The target was a transposase IS110-like N-terminal domain-containing protein from Bacteroides, possibly just one domain of it.

Target sequence: MRIVCGLDVHKDSVFVCILNEKGEKFEAKYGVLTPELEELHQLLLTHEVKEVTMESTSIYWYPIWRILSDIECLKLVNPLLHQAASRQKK

Starting nanobody, numbered sequentially along the chain: QVQLQESGGGSVQAGGSLRLSCVASGSTSGILAMDWYRQAPGKQRELVAGIIIGDGTVYGDFVKGRFTISRDNAKNTVYLQMDSLKPEDTAVYYCAAAWVDEDYVIKMYWGHGTQVTVSS

Modelled complex:
Amino acid sequence: MRIVCGLDVHKDSVFVCILNEKGEKFEAKYGVLTPELEELHQLLLTHEVKEVTMESTSIYWYPIWRILSDIECLKLVNPLLHQAASRQKK
Amino acid sequence: QVQLQESGGGSVQAGGSLRLSCVASGSTSGILAMDWYRQAPGKQRELVAGIIIGDGTVYGDFVKGRFTISRDNAKNTVYLQMDSLKPEDTAVYYCAAAWVDEDYVIKMYWGHGTQVTVSS
Repeated sequence: MRIVCGLDVHKDSVFVCILNEKGEKFEAKYGVLTPELEELHQLLLTHEVKEVTMESTSIYWYPIWRILSDIECLKLVNPLLHQAASRQKK
Repeated sequence: QVQLQESGGGSVQAGGSLRLSCVASGSTSGILAMDWYRQAPGKQRELVAGIIIGDGTVYGDFVKGRFTISRDNAKNTVYLQMDSLKPEDTAVYYCAAAWVDEDYVIKMYWGHGTQVTVSS
């Protein structure tokens, strides 16, 4: 069964939505301090999440990315990606 | 596809200073952040400092103002200036980079590490 997770990352909070192929969903909200991010990490492990898409502005993704570095597929949607991609032209 | 090469490690007396360098090569325009980690034998690897695109910086709690991370964009090089070194700072120091591919997947690349030894 395919399980996908979306993270909506803000300055002080992360909203989590986990969705399976049957349309069943689980939602939660976490703060961004290390103990709460560890709880988020355990939630993803418990649900066997292997694909995460993280939406974030600015640099708010950085501490979440470090905690979740063992996730097989972690994607980031962020305006800074456009800056990184355009620098490849040089 | 990023390669990282550390340099600048070595032996120094307590109270001394070292400057570590990490040069990135390959598809460097995809780099979102560059970090320094350290690992002493038998201990967990821990964050020393990180510099994020847009020049945001973070430091591990143990740094207490003794180390400074900086970047030279023209040379794709990140530096760690280490002052007031203590024997407890003895470790292998690793450079790491957060890199995004064309499918928006973030990957982490590691250098080989450079040994820092601080004598009493």

All structures and changes in binding described here were predicted, not measured.

Round 1 tried Y104M/V105I in the binder's CDR3, where Tyr104 shared a backbone hydrogen bond with target Leu76 and Val105 rested against target Lys75. Computed binding was essentially unchanged, so the starting design remained the incumbent. The variant could not be placed reliably, but a bond made through the backbone might well survive a change of side chain.

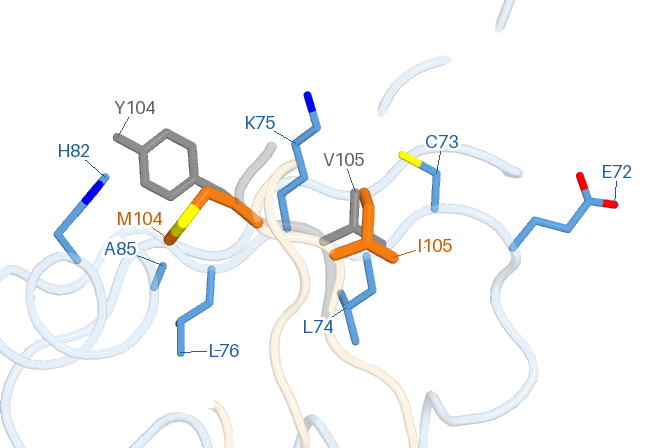
Y104M/V105I near target Lys75, Leu76 and His82, with old side chains in gray, new ones in orange and target residues in blue. Each close-up shows one of several predicted models, with close polar atoms joined by dashes; only those that persist from model to model count as bonds in the text.

Round 2 combined I52F/D103F. Ile52 in CDR2 lay against target Ile59 and Tyr62, while Asp103 in CDR3 only grazed target Lys75. The pair was computed to be unfavorable. No dependable structure emerged, so crowding by the rigid ring at position 52 was only a possible explanation.

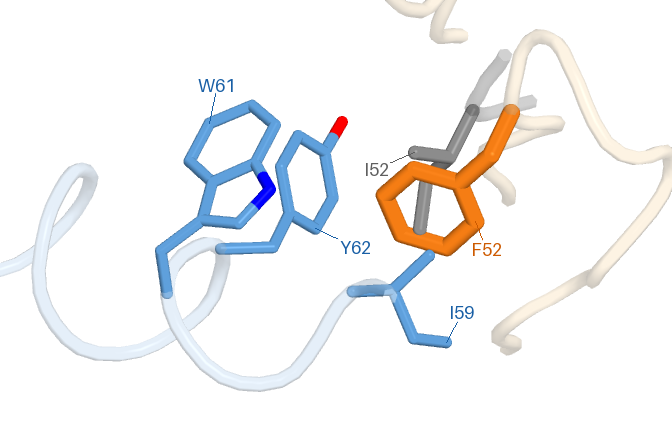
I52F with target Ile59, Trp61 and Tyr62.

In round 3, A98L/D103Q enlarged a CDR3 alanine that touched target Trp65 and removed the charge from Asp103, at the edge of target Lys75. The result was a predicted loss. Leucine may have been too big for the space beside the tryptophan, though the variant's geometry was uncertain and either substitution could have been responsible.

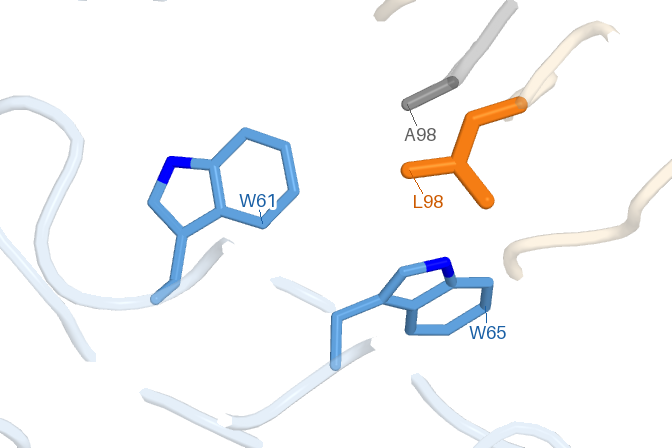
A98L beside target Trp61 and Trp65.

Round 4 made S29R/G50Q. Ser29 in CDR1 contacted target Gln88 and hydrogen-bonded to its backbone, and Gly50 in CDR2 brushed target Tyr62. Computed binding went down. Both substitutions put long side chains where there may have been little room, but there was no trustworthy model to check this against.

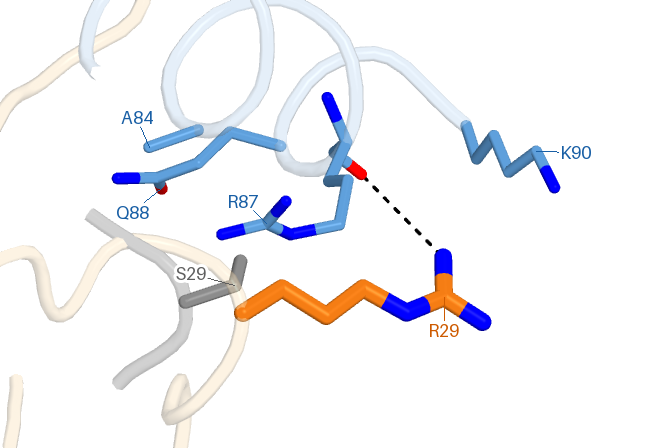
S29R near target Arg87, Gln88 and Lys90.

Round 5 introduced V100Q/I106L in CDR3. Val100 had no consistent contact with the target, whereas Ile106 nestled against target Trp61, Trp65 and Leu76 and shared a backbone hydrogen bond with Leu74. The modelled interface improved, and this variant became the incumbent. The binder shifted, with Gln100 hydrogen-bonding to the backbone of target Leu76. Leu106 kept the isoleucine's contacts and also packed against target Leu74. Leucine branches farther from the backbone, which may have suited this hydrophobic patch, although the new hydrogen bond could also have contributed.

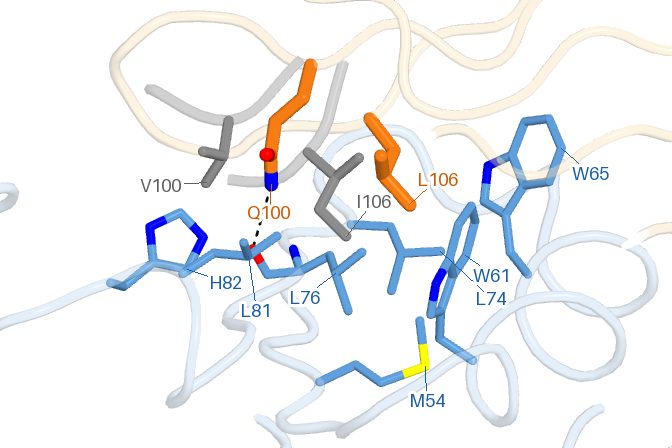
V100Q/I106L among target Trp61, Trp65, Leu74 and Leu76.

Round 6 tested Q100L/V105D, replacing the glutamine bonded to target Leu76 and the valine lying against target Lys75. This was predicted to stabilize the complex, and both substitutions were carried forward. Asp105 formed a salt bridge with Lys75, while Leu100 only skimmed target Leu76, Leu81 and His82. The binder moved again, bringing Ala98 against target Trp61 and giving Asp103 a backbone hydrogen bond to Lys75. The charge pairing and repositioning plausibly outweighed the lost glutamine bond.

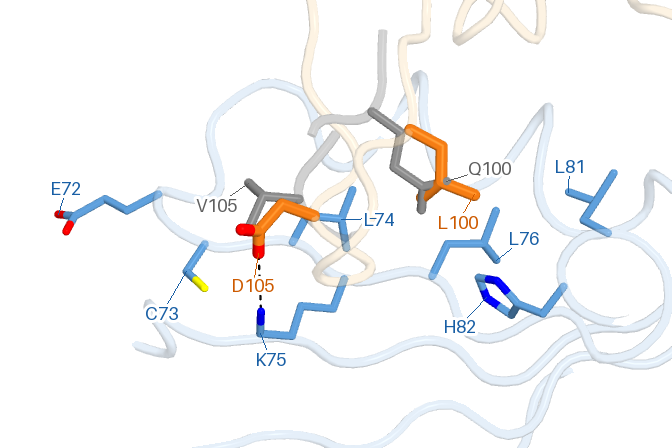
Q100L/V105D with target Lys75, Leu76, Leu81 and His82.

G50S/Y104N followed in round 7. Gly50 was just within reach of target Tyr62, and Tyr104 now leaned on target His82 besides making its backbone bond to Leu76. The modelled interface deteriorated sharply. Ser50 hydrogen-bonded to Tyr62, and Asn104 bonded to His82 while keeping the backbone link, but binder Asp35 no longer packed against Tyr62. New hydrogen bonds often gain little, since polar groups give up water to form them, and these may not have paid for the disturbed packing.

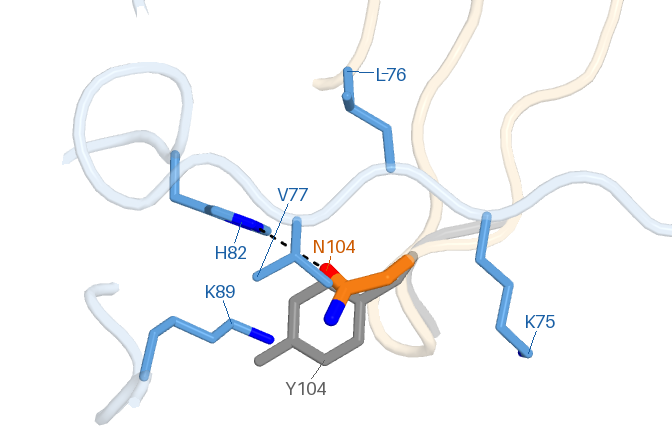
Y104N near target Leu76 and His82.

Round 8 brought G50I/L106Y, changing the same glycine near target Tyr62 and the leucine seated against target Trp61, Trp65 and Leu76. A large predicted loss followed. The binding arrangement was unresolved, but isoleucine could have crowded Tyr62, and tyrosine may have been too bulky or polar for the leucine's site.

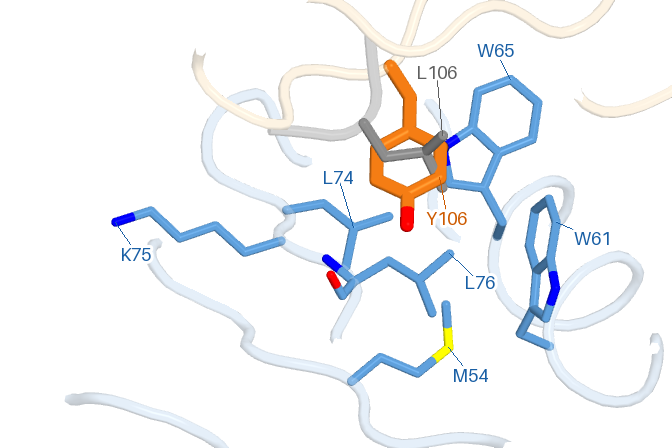
L106Y with target Trp61, Trp65, Leu74 and Leu76.

In round 9, A97L/A98L altered neighboring CDR3 alanines. Ala97 made marginal contact with target Trp65, and Ala98 sat against both Trp61 and Trp65. The combination was computed to be strongly unfavorable. It gave no reliable structure, though it echoed round 3 in suggesting limited room beside the tryptophans.

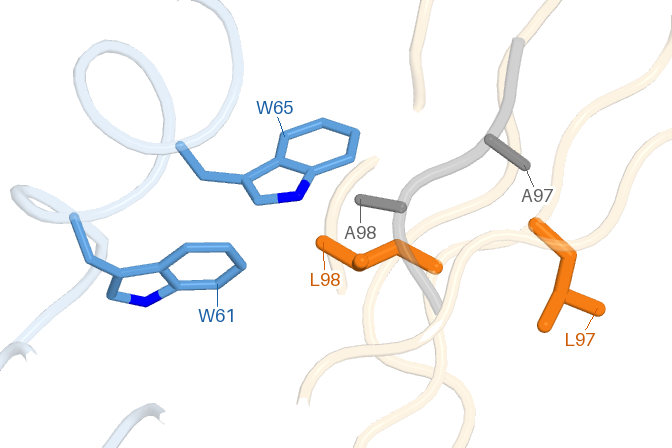
A97L/A98L next to target Trp61 and Trp65.

Round 10 tried L32F/A98M. Leu32 in CDR1 touched target Trp61 and Leu81, sharing Trp61 with binder Ala98. Computed binding went down steeply. The new contacts could not be established. Perhaps even a flexible methionine was too large at position 98, but the phenylalanine could equally have been at fault.

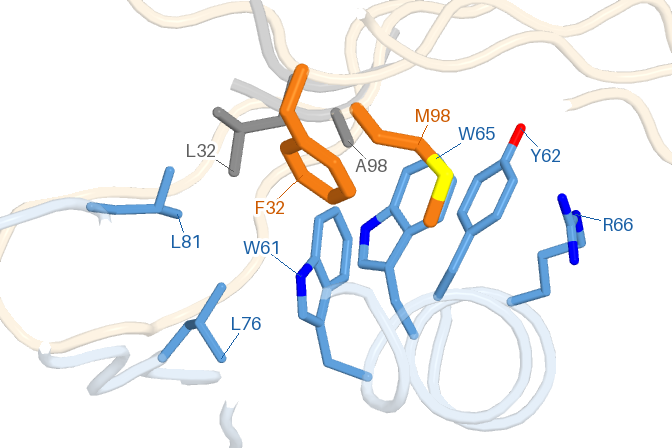
L32F/A98M laid onto the earlier design's pose, with target Trp61, Trp65 and Leu81.

Round 11 paired A33I/A98S, replacing the CDR1 alanine against target Tyr62 and the CDR3 alanine against the target tryptophans. This was predicted to destabilize the complex greatly, and the binder's placement was again uncertain. Serine is small, so bulk at position 98 was an unlikely explanation. Its hydroxyl may have suited the aromatic surface poorly, or Ile33 may have crowded Tyr62.

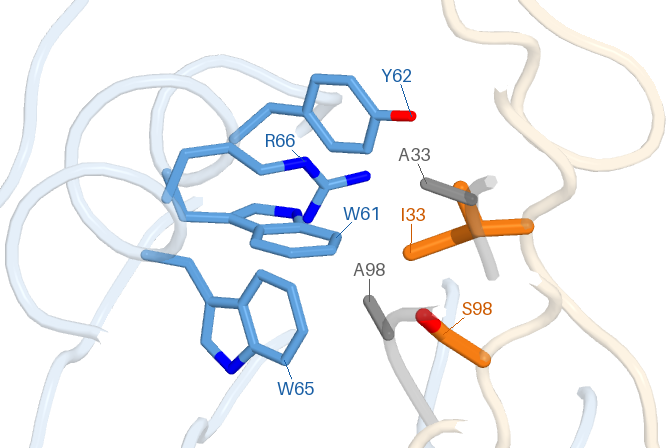
A33I/A98S beside target Trp61, Tyr62 and Trp65.

Round 12 made D105V/M108R. Asp105 held the salt bridge with target Lys75, and Met108 in CDR3 lay along target Trp65 and Ser69. Computed binding went up, making this the new incumbent. The restored Val105 packed against target Cys73 and Lys75, while Arg108 kept the methionine's contacts and added a hydrogen bond to the backbone of Trp65. Elsewhere, binder Val58 regained contact with target Tyr62, and Asp103 lost its bond to Lys75. The salt bridge appeared dispensable here, perhaps because valine's packing and arginine's long stem and polar tip together made up for it.

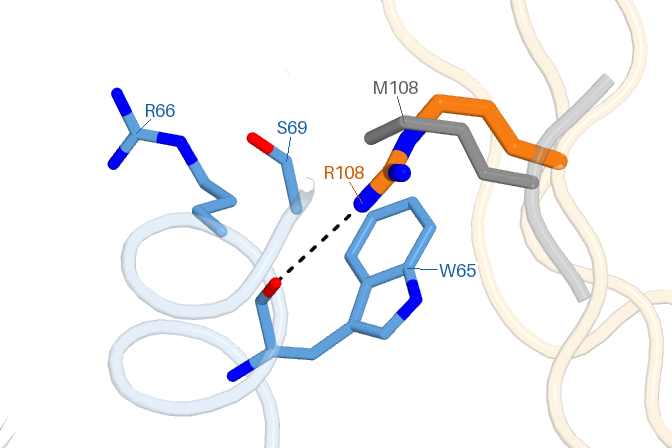
M108R with target Trp65, Arg66 and Ser69.

Round 13 tested L32I/D35V in CDR1. Leu32 contacted target Trp61 and Leu81, and Asp35 both packed against and hydrogen-bonded to target Tyr62. The modelled interface deteriorated. Ile32 kept the same partners, but Val35 only grazed Tyr62 and Trp65, and binder Ala33 lost its packing against Tyr62. Valine's side chain cannot accept a hydrogen bond, so the looser hold on the tyrosine seemed the likelier cause.

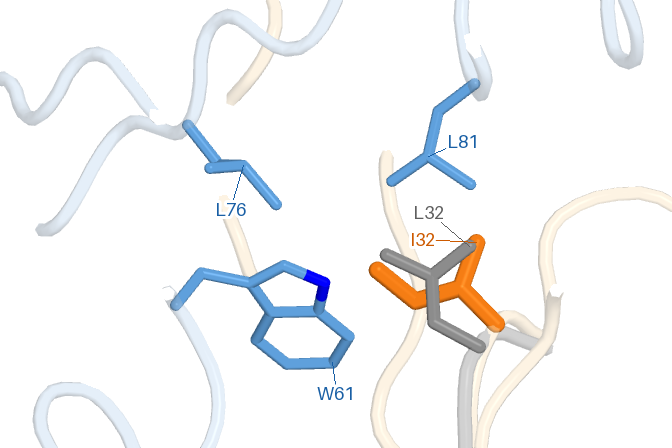
L32I near target Trp61, Leu76 and Leu81.

In round 14, A98N/R108A replaced the alanine against target Trp61 and Trp65 and the arginine that engaged Trp65 and Ser69. The predicted loss was large. Each new residue packed only against Trp65, the arginine's hydrogen bond was gone, and binder Ile52 lost a contact with Trp61. A polar amide at position 98 may have unsettled the packing around Trp61, though shortening residue 108 could also have mattered.

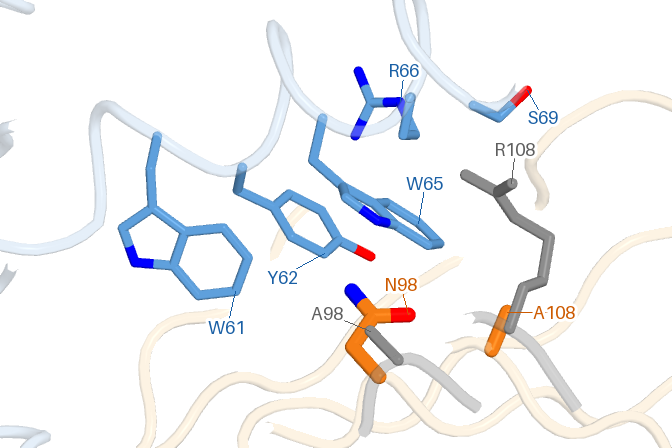
A98N/R108A among target Trp61, Trp65 and Ser69.

Round 15 combined V58I/R108M, enlarging the CDR2 valine on target Tyr62 and exchanging the arginine bonded to target Trp65 for the original methionine. This was computed to be highly unfavorable. Ile58 reached target Arg66 as well as Tyr62, while Met108 touched Trp65 without the hydrogen bond or the Ser69 contact. Those losses may have contributed, but so might the extra bulk at position 58.

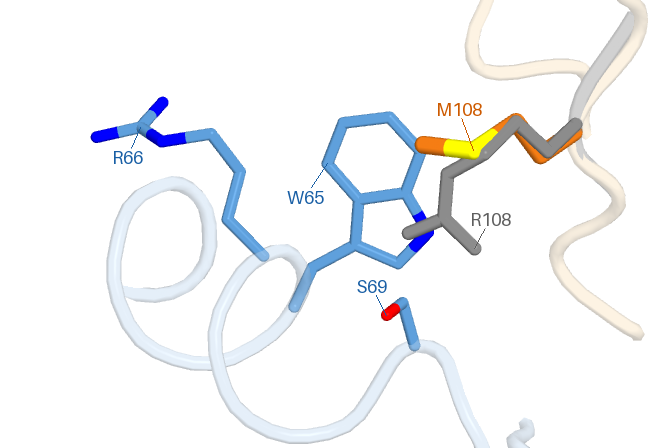
R108M beside target Trp65, Arg66 and Ser69.

Round 16 introduced Y104G/R108P. Tyr104 had its backbone bond to target Leu76 and rested on His82, while Arg108 still engaged target Trp65 and Ser69. Computed binding stayed about level, and the incumbent was retained. Gly104 kept the backbone bond, suggesting that the tyrosine ring was not essential. Pro108 packed only against Trp65, as alanine and methionine had, so losing the arginine's interactions probably did not explain rounds 14 and 15 on its own. The contacts did not reveal why this pair was tolerated.

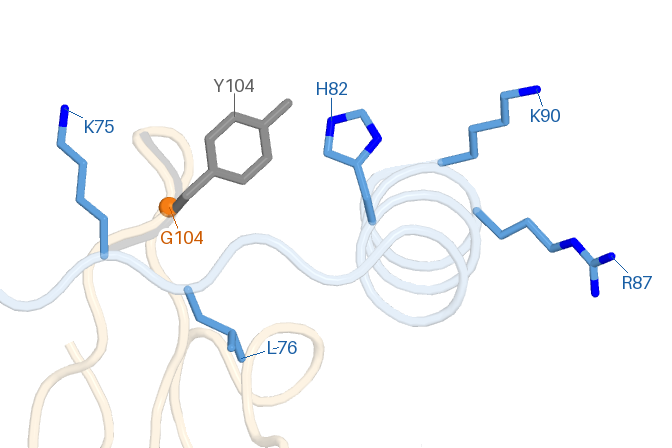
Y104G with target Lys75, Leu76 and His82.

The best design overall came from round 12. It differed from the start by V100L/I106L/M108R and showed a large predicted gain over it, with an interface modelled at moderate confidence.

Final sequence: QVQLQESGGGSVQAGGSLRLSCVASGSTSGILAMDWYRQAPGKQRELVAGIIIGDGTVYGDFVKGRFTISRDNAKNTVYLQMDSLKPEDTAVYYCAAAWLDEDYVLKRYWGHGTQVTVSS

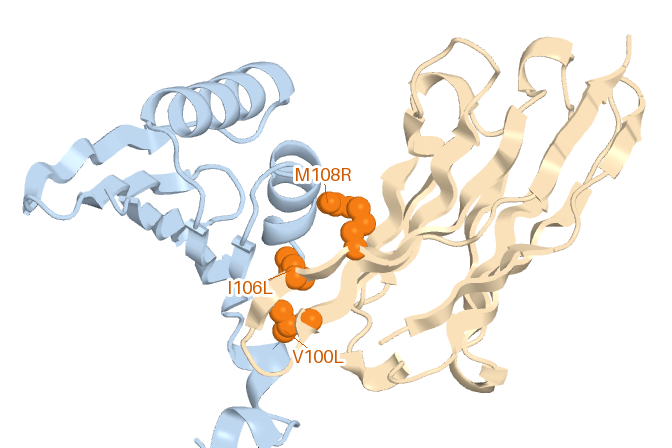
The whole final complex, with the target in pale blue, the binder in pale orange and the side chains of V100L/I106L/M108R as orange spheres.

Taken together, the predictions favored a binder that fitted closely around the target's helical Trp61, Tyr62 and Trp65 and paired its CDR3 backbone, at positions 104 and 106, with the target strand at Leu76 and Leu74. The tryptophans were best covered by leucine at binder position 106 and a small, nonpolar alanine at 98, with aliphatic Leu32 and Ile52 alongside Trp61. Target Tyr62 was best served by a hydrogen-bond acceptor at binder position 35, small residues at 33 and 50, and hydrophobic Ile52 and Val58.

The edges were more permissive. Leucine was accepted at 100 despite little contact, and either valine or aspartate at 105 could engage target Lys75. Arginine was favored at 108, although a variant with proline there and glycine at 104 did about as well. The predictions argued against replacing Ala98 with larger or polar residues, adding a side chain at 50, removing the acceptor at 35, or placing aromatic rings at 32, 52 or 106. Because substitutions always came in pairs, each of these single-position preferences remained an inference.